The target was a bacterial DUF1997 domain-containing protein.

Target sequence: MFFNLSSFIRLKSLDGCRLTIGSFPPFLYDSRGGGGIARITFLGDKRLVSLKFDPYEFSIPSLNWRTSKFLGLPIPPGLEINMVLDKLEGTIDRDSGEVLLDFEARFILKIFNFWEFPKLIVSTSLSTGHVVSNLHDIKGQPLNNEEISRLVGVAVIPPTGNMFLDRFLGLPNEAMASLECEIKEGEVL

Starting minibinder sequence: IISYILIINIIIKIILISQYRRVRRERREARRNKGSRERRKKIKRALRQLPALLRLQIFFTILISSL

The predicted pose of the binder on its target:
Amino acid sequence: MFFNLSSFIRLKSLDGCRLTIGSFPPFLYDSRGGGGIARITFLGDKRLVSLKFDPYEFSIPSLNWRTSKFLGLPIPPGLEINMVLDKLEGTIDRDSGEVLLDFEARFILKIFNFWEFPKLIVSTSLSTGHVVSNLHDIKGQPLNNEEISRLVGVAVIPPTGNMFLDRFLGLPNEAMASLECEIKEGEVL
Amino acid sequence: IISYILIINIIIKIILISQYRRVRRERREARRNKGSRERRKKIKRALRQLPALLRLQIFFTILISSL
Repeated sequence: MFFNLSSFIRLKSLDGCRLTIGSFPPFLYDSRGGGGIARITFLGDKRLVSLKFDPYEFSIPSLNWRTSKFLGLPIPPGLEINMVLDKLEGTIDRDSGEVLLDFEARFILKIFNFWEFPKLIVSTSLSTGHVVSNLHDIKGQPLNNEEISRLVGVAVIPPTGNMFLDRFLGLPNEAMASLECEIKEGEVL
Repeated sequence: IISYILIINIIIKIILISQYRRVRRERREARRNKGSRERRKKIKRALRQLPALLRLQIFFTILISSL
């Protein structure tokens, strides 16, 4: 029986993230403790790595008073945004350190653990490149010597059908994310 | 919790007043200089942010009223 070597990529989400919706001031978000492990496939001469995370095994810390600040203050206790990942997959260029991930998730606002609003549908590409949209002009950062990258993306959030939430957020509207991530290759023996 | 939300509303009000004064100043300067591309972008950004800040202030006021 031949011994198989397999490779994986681990993503750890870090502190220093920023999230915005429309023209609201940004939320500062500490995403430490989040992340997951991706299956990988090499493309061509092993320069490009294709990766796919399992949404059920990928952790995204909630936005709450412990993880998030708004206008220099923790967000009020009782306000919480939960994120349910649906898709996270894409490529890494091992030579340049460029990362491109397709991201799909549902964001769910809860107030006092009993007022739950309809989900916000978020679908975007997260990249280390330069993203320009109607409201944003933002730049990511490729993987550096410490295997840390900044992934940026803009999504247009569709209306939810809830008149209050749609009008409050100005939906459809742009949402922007700037995420700090450690991405390391490993081997499973 | 109500005191905390009131503090947030005060901060939003301070930012609102500051942004309103900035928009008026930038518009005055744009008329004198015929407004560069960068100045027009700055004015557009500020004009979008003012209504958003008002919606946030209303939201937190309603949140207080619900307690």

All structures and binding outcomes described here were computed, and none was measured.

In round 1, the binder carrying Tyr4→Val/Ile15→Met/Ala52→Ile was predicted to form its complex far less readily than the starting design, which remained the current lead. The variant could not be placed reliably on the target. Tyr4 had hydrogen-bonded to the backbone of target Pro74 and rested on Pro74 and Pro76, while Ala52 had sat against target Ser23 and Phe24. Valine may have been too short or isoleucine too bulky, but the effects were not separable.

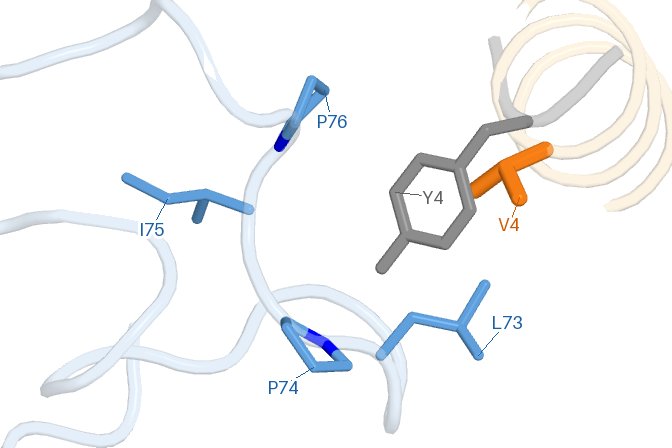
Tyr4→Val overlaid on the earlier pose beside target Leu73 to Pro76, with the old side chain gray, the new one orange and target residues blue. Dashes in these pictures mark polar contacts in a single prediction; only those that persist from model to model count as bonds in the text.

In round 2, Tyr4→Leu/Ile7→Arg/Arg55→Lys was thought to leave the binder better able to bind, and it became the current lead. Leu4 gave up the tyrosine's hydrogen bond but added contact with target Leu73, which Arg7 also engaged more fully than isoleucine had. Lys55 hydrogen-bonded to the backbone of target Arg167 as well as Phe168. Any of these changes could have contributed.

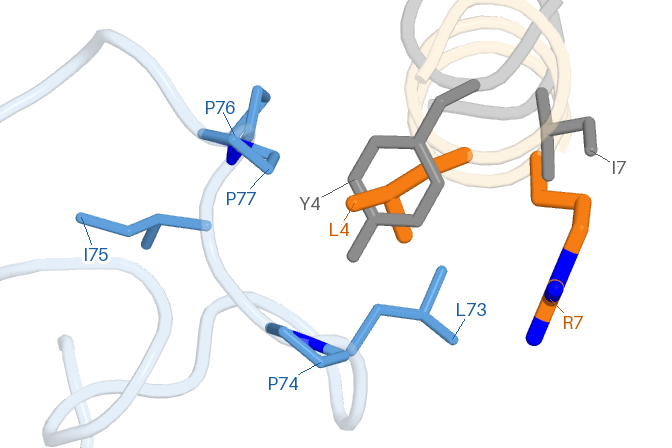
Tyr4→Leu and Ile7→Arg beside target Leu73 to Pro77.

Round 3 introduced Ile8→Tyr/Arg48→Leu/Phe59→Leu, with predicted binding on par with the current lead, and was not carried forward. Tyr8 kept the isoleucine's nonpolar contacts and added hydrogen bonds to the backbone of target Phe70, Leu73 and Pro74. However, Leu48 only grazed target Leu135, where arginine had rested, and Leu59 held target Phe168 but no longer reached Leu79 or Ile111. Gains and losses may have cancelled.

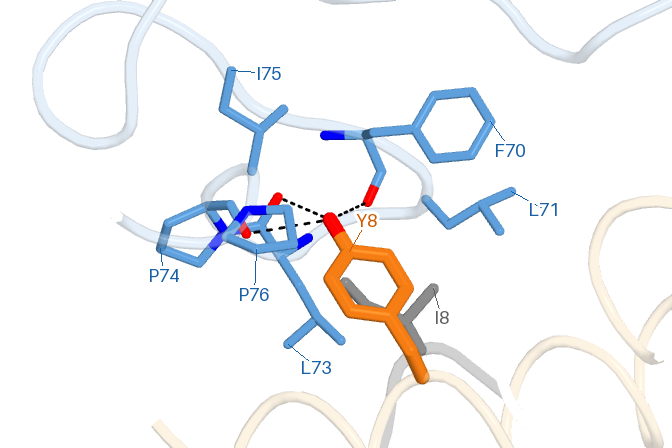
Ile8→Tyr with target Phe70, Leu71 and Leu73 to Pro76.

With Ile8→Tyr/Ile15→Glu/Ile43→Leu/Phe59→Leu in round 4, the complex was predicted to form more readily, and the variant became the current lead. Tyr8 again bonded to the target loop's backbone, a setting suited to a ring tipped with a hydroxyl, and Leu59 again made reduced contact. Glu15 preserved the contact with target Leu71, and position 43 stayed off the interface. The difference from round 3 lay in these last two mutations or in keeping Arg48.

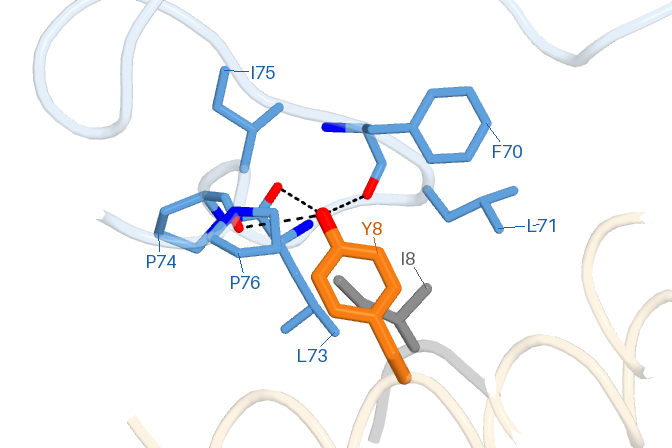
Ile8→Tyr beside target Phe70, Leu71 and Leu73 to Pro76.

The round 5 variant, Ile2→Lys/Lys34→Pro/Gln49→Lys, was expected to be better able to bind and was adopted. Positions 2 and 34 made no lasting contact, and Lys49, like the glutamine, only brushed target Ser23. Elsewhere, the binder's unchanged Arg45 gained hydrogen bonds to the backbone of target Ser133 and Asn134. The benefit may therefore have been indirect, through the positioning of the second helix.

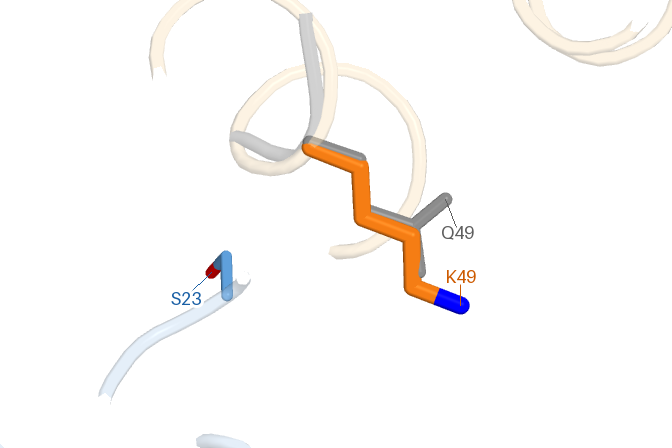
Gln49→Lys near target Ser23.

Round 6 tested Ile1→Arg/Tyr8→Val/Glu15→Phe/Arg45→Thr, which was modelled as far looser than the current lead and was dropped. No dependable binding arrangement emerged. Valine could not supply the side-chain hydrogen bonds of Tyr8, and threonine was probably too short to replace Arg45 along target Ser133 to His136. Weakening an anchor on each helix was a plausible cause, although the contacts of Ile1 with target Pro77 and Glu15 with target Leu71 were also at stake.

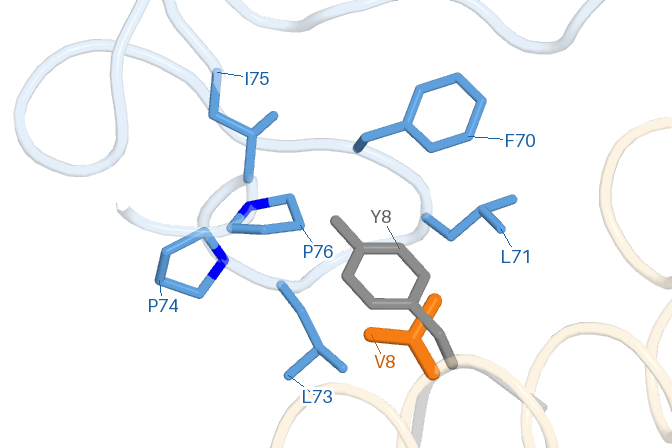
Tyr8→Val with target Phe70, Leu71 and Leu73 to Pro76.

After Leu4→Lys/Lys55→Arg/Leu56→Gly in round 7, the complex was predicted to form far less readily, and the current lead was kept. The variant's position on the target was uncertain. Lysine put a charge where Leu4 had met target Leu73 and Pro76. Glycine, which also tends to destabilize helices, removed the side chain that had lain against target Phe24 and Phe70. Arg55 seemed a less likely cause, having contacted target Phe168 in the starting design.

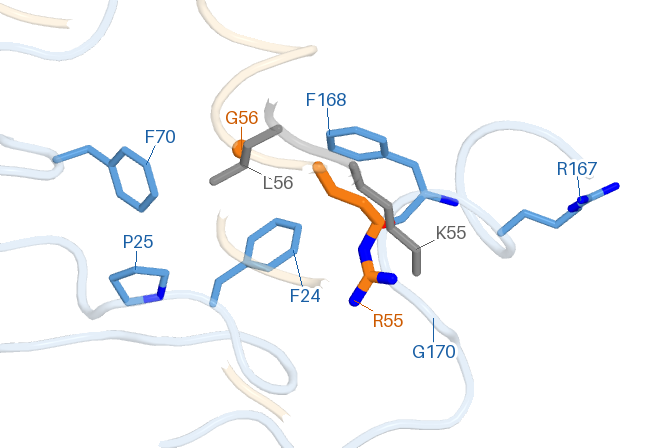
Lys55→Arg and Leu56→Gly with target Phe24, Pro25, Phe70, Arg167, Phe168 and Gly170.

In round 8, Arg7→Lys/Arg45→Met/Lys55→His/Leu56→Val was thought to leave the binder much less able to bind and was discarded. Met45 and His55 still touched target Leu135 and Phe168, respectively, but the hydrogen bonds from both positions to the target backbone disappeared. Lys7 loosened the contact with target Leu73, while Val56 still met target Phe24 and Phe70. The pattern suggested that nonpolar contact could not replace the lost hydrogen bonds.

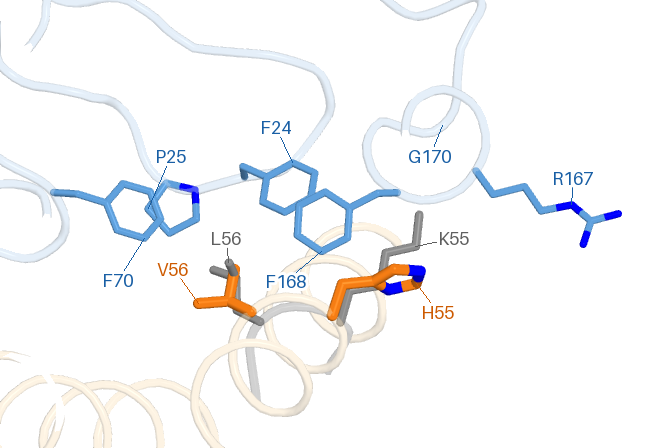
Lys55→His and Leu56→Val with target Phe24, Pro25, Phe70, Arg167, Phe168 and Gly170.

Round 9 introduced Tyr8→Trp/Glu15→Tyr/Ala52→Phe, which was predicted to bind far more loosely than the current lead and was set aside. The modelled complex was too uncertain to assign contacts. Tryptophan is aromatic but lacks the hydroxyl that presumably tied Tyr8 to the target loop. Rings in place of Glu15, beside target Leu71, and Ala52, beside target Ser23 and Phe24, may also have disturbed the fit.

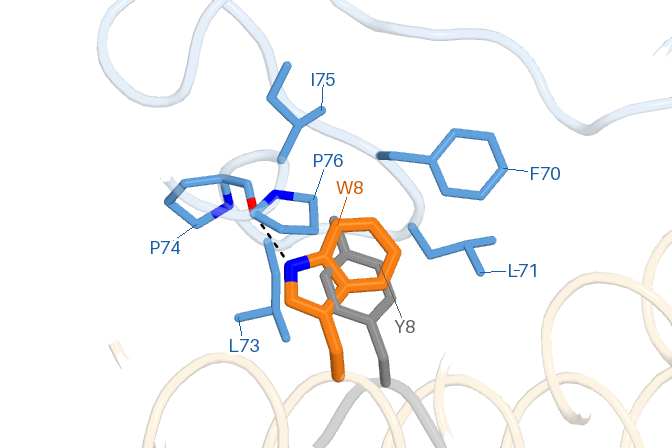
Tyr8→Trp with target Phe70, Leu71 and Leu73 to Pro76.

With Ser18→Ala/Arg37→Ala/Arg48→Leu in round 10, the complex was expected to form more readily, and the variant became the current lead. Neither alanine position engaged the target, and Leu48 only skimmed target Ser23 and Leu135, where arginine had made firmer contact with the latter. The binder's Leu56 gained contact with target Pro25. Alanine's preference for helices may have helped, but the contacts did not clearly explain the result.

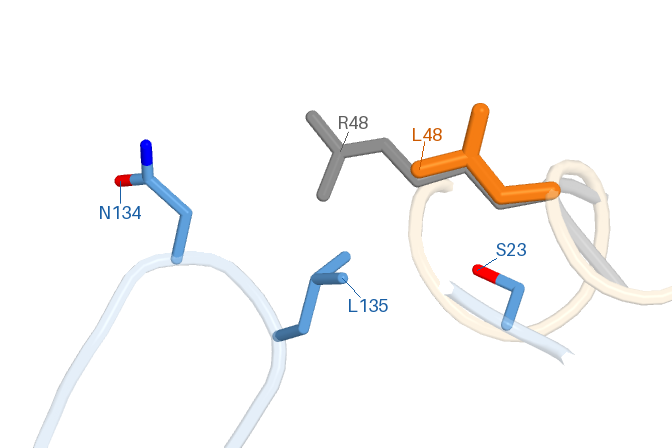
Arg48→Leu near target Ser23, Asn134 and Leu135.

The round 11 variant, Arg39→Lys/Lys42→Leu/Leu67→Ser, was thought to be about as able to bind as the current lead, which was retained. None of these positions held a consistent target contact before or after mutation, which probably explained their tolerance of changes in charge and polarity.

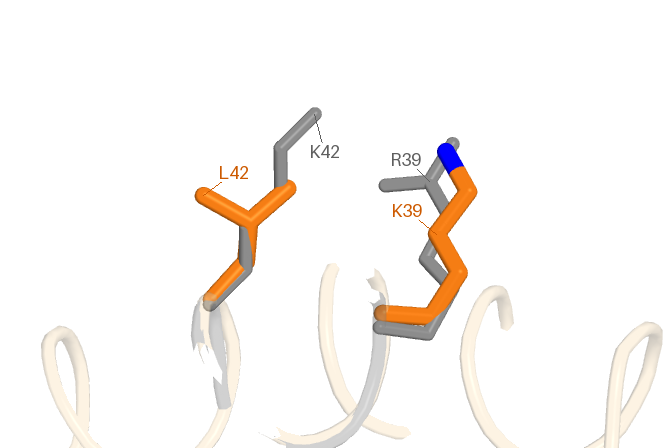
Arg39→Lys and Lys42→Leu, with no target residue near enough to be drawn.

Round 12 tested Leu4→Ile/Glu15→Asp/Leu56→Asn, which was modelled as far looser than the current lead and was not kept. No reliable placement was found. Asparagine brought a polar amide to the site where Leu56 had met target Phe24, Pro25 and Phe70, a likely mismatch. Ile4 altered the branching next to target Leu73, and Asp15 shortened a side chain already at the edge of target Leu71. Both also suit helices less well than the residues they replaced.

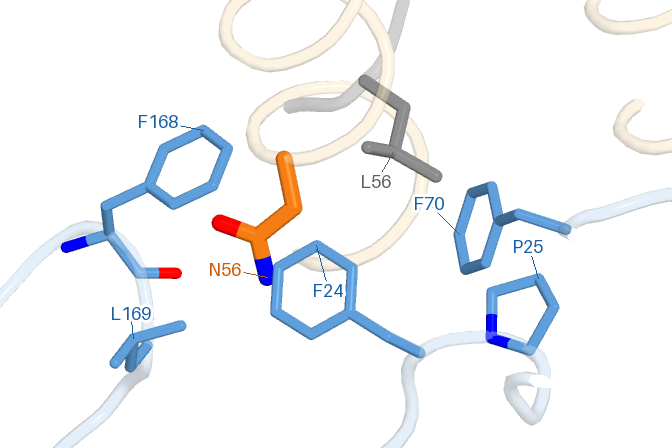
Leu56→Asn overlaid on the earlier pose, with target Phe24, Pro25, Phe70, Phe168 and Leu169.

After Lys41→Arg/Leu48→Ile/Ala52→Ser in round 13, the complex was predicted to form less readily, so the current lead stood. Arg41 lost the lysine's marginal contact with target Val132, Ile48 settled against target Ser23, and Ser52 kept the alanine's contacts. Elsewhere, Arg45 lost its hydrogen bond to target His136 and Leu56 withdrew from target Pro25, suggesting a small, unfavorable shift of the second helix.

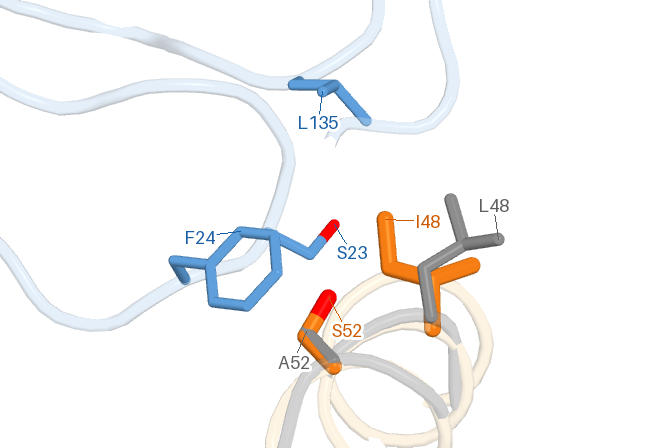
Ala52→Ser and Leu48→Ile with target Ser23, Phe24 and Leu135.

In round 14, Leu4→Tyr/Leu53→Ala/Leu56→Ile was expected to leave the binder much less able to bind and was dropped. Tyr4 hydrogen-bonded to the backbone of target Pro74 and Ile75 but gave up contact with Leu73. Neither Ala53 nor Ile56 reached target Pro25, as both leucines had, and Arg45 lost its bond to target Ser133. The new hydrogen bonds, and added contacts from the binder's Phe60, apparently did not compensate.

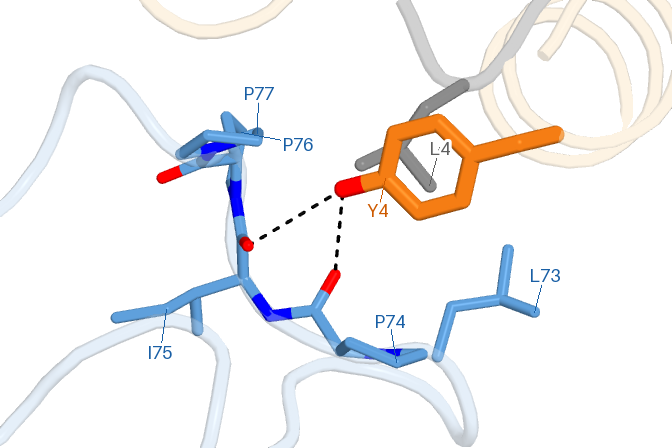
Leu4→Tyr beside target Leu73 to Pro77.

Round 15 introduced Ile1→Val/Tyr8→Met/Ala52→Trp, with predicted binding far looser than that of the current lead, which was retained. Val1 lost target Pro77, and Met8 kept only target Leu73, without any of the tyrosine's hydrogen bonds. Trp52 spread onto target Gly22, Leu169, Gly170 and Asn173, while Lys55 lost its bond to target Arg167. A large residue could thus be accommodated at position 52, but its wider footprint did not rescue this combination.

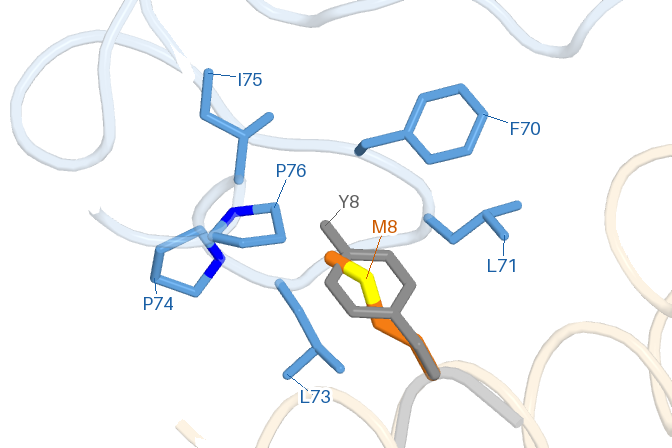
Tyr8→Met with target Phe70, Leu71 and Leu73 to Pro76.

With Tyr8→Glu/Ile12→Val/Arg45→Lys in round 16, the complex was predicted to form far less readily, and the variant was discarded. Glu8 touched only target Leu73 and lost the hydrogen bonds, as expected of a carboxylate that cannot donate to backbone carbonyls. Lys45 kept the positive charge and the contact with target Leu135, but none of the bonds to Ser133 through His136, suggesting a need for arginine's broad guanidinium group. Val12, like isoleucine, only grazed target Leu71.

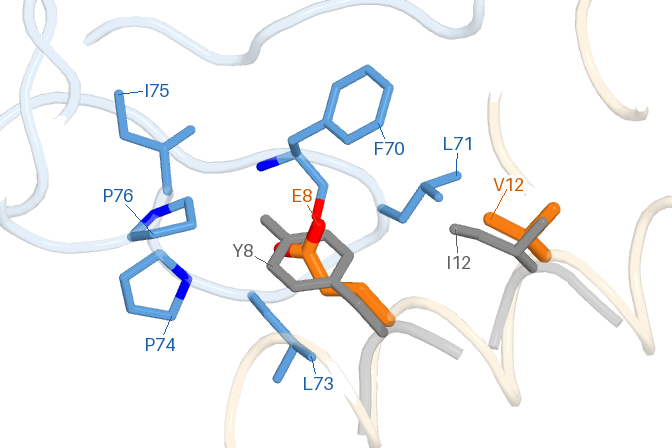
Tyr8→Glu and Ile12→Val with target Phe70, Leu71 and Leu73 to Pro76.

The round 17 variant, Leu6→Lys/Leu16→Ile/Thr61→Arg, was thought to leave the binder about as able to bind and was not adopted. All three positions stayed clear of the interface, so the added charges presumably faced solvent.

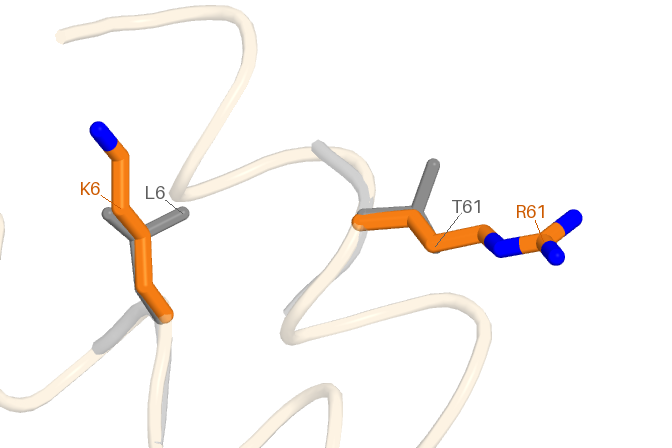
Leu6→Lys and Thr61→Arg, with no target residue close enough to be shown.

The best design overall came from round 10 and combined the mutations of rounds 2, 4, 5 and 10. It was predicted to bind far better than the starting design, with a confidently modelled interface.

Final sequence: IKSLILRYNIIIKIELIAQYRRVRRERREARRNPGSAERRKKLKRALLKLPALLKLQILFTILISSL

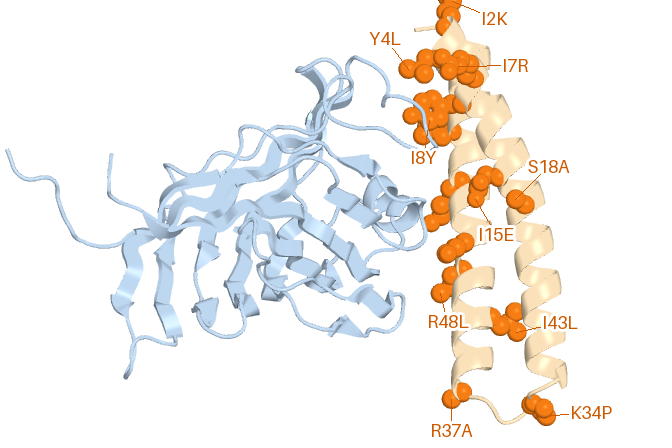
The final complex, with the target pale blue, the binder pale orange and side chains that differ from the start shown as orange spheres.

The predictions favored a binder that covered the target's nonpolar patches while hydrogen-bonding to nearby backbone, although mutations were always combined and individual preferences remained inferences. At the target loop from Phe70 to Pro77, they favored Tyr8, with its ring and hydroxyl, supported by aliphatic contacts from Ile1, Leu4, Ile11 and the stalk of Arg7. On the binder's second helix, they favored long hydrogen-bond donors: Arg45 for target Ser133 to His136, and Lys55 for target Arg167 and Phe168. Target Ser23, Phe24, Pro25 and Phe70 were best served by a small Ala52 together with Leu53 and Leu56, while Leu59 sufficed against target Phe168.

The predictions disfavored combinations that replaced Tyr8 or Arg45, even with a similar ring or the same charge, as well as those that replaced Leu4, enlarged Ala52, or made Leu56 smaller, polar or differently branched. Binder positions away from the interface, including 6, 16, 39, 42, 61 and 67, tolerated the substitutions tried with little predicted effect.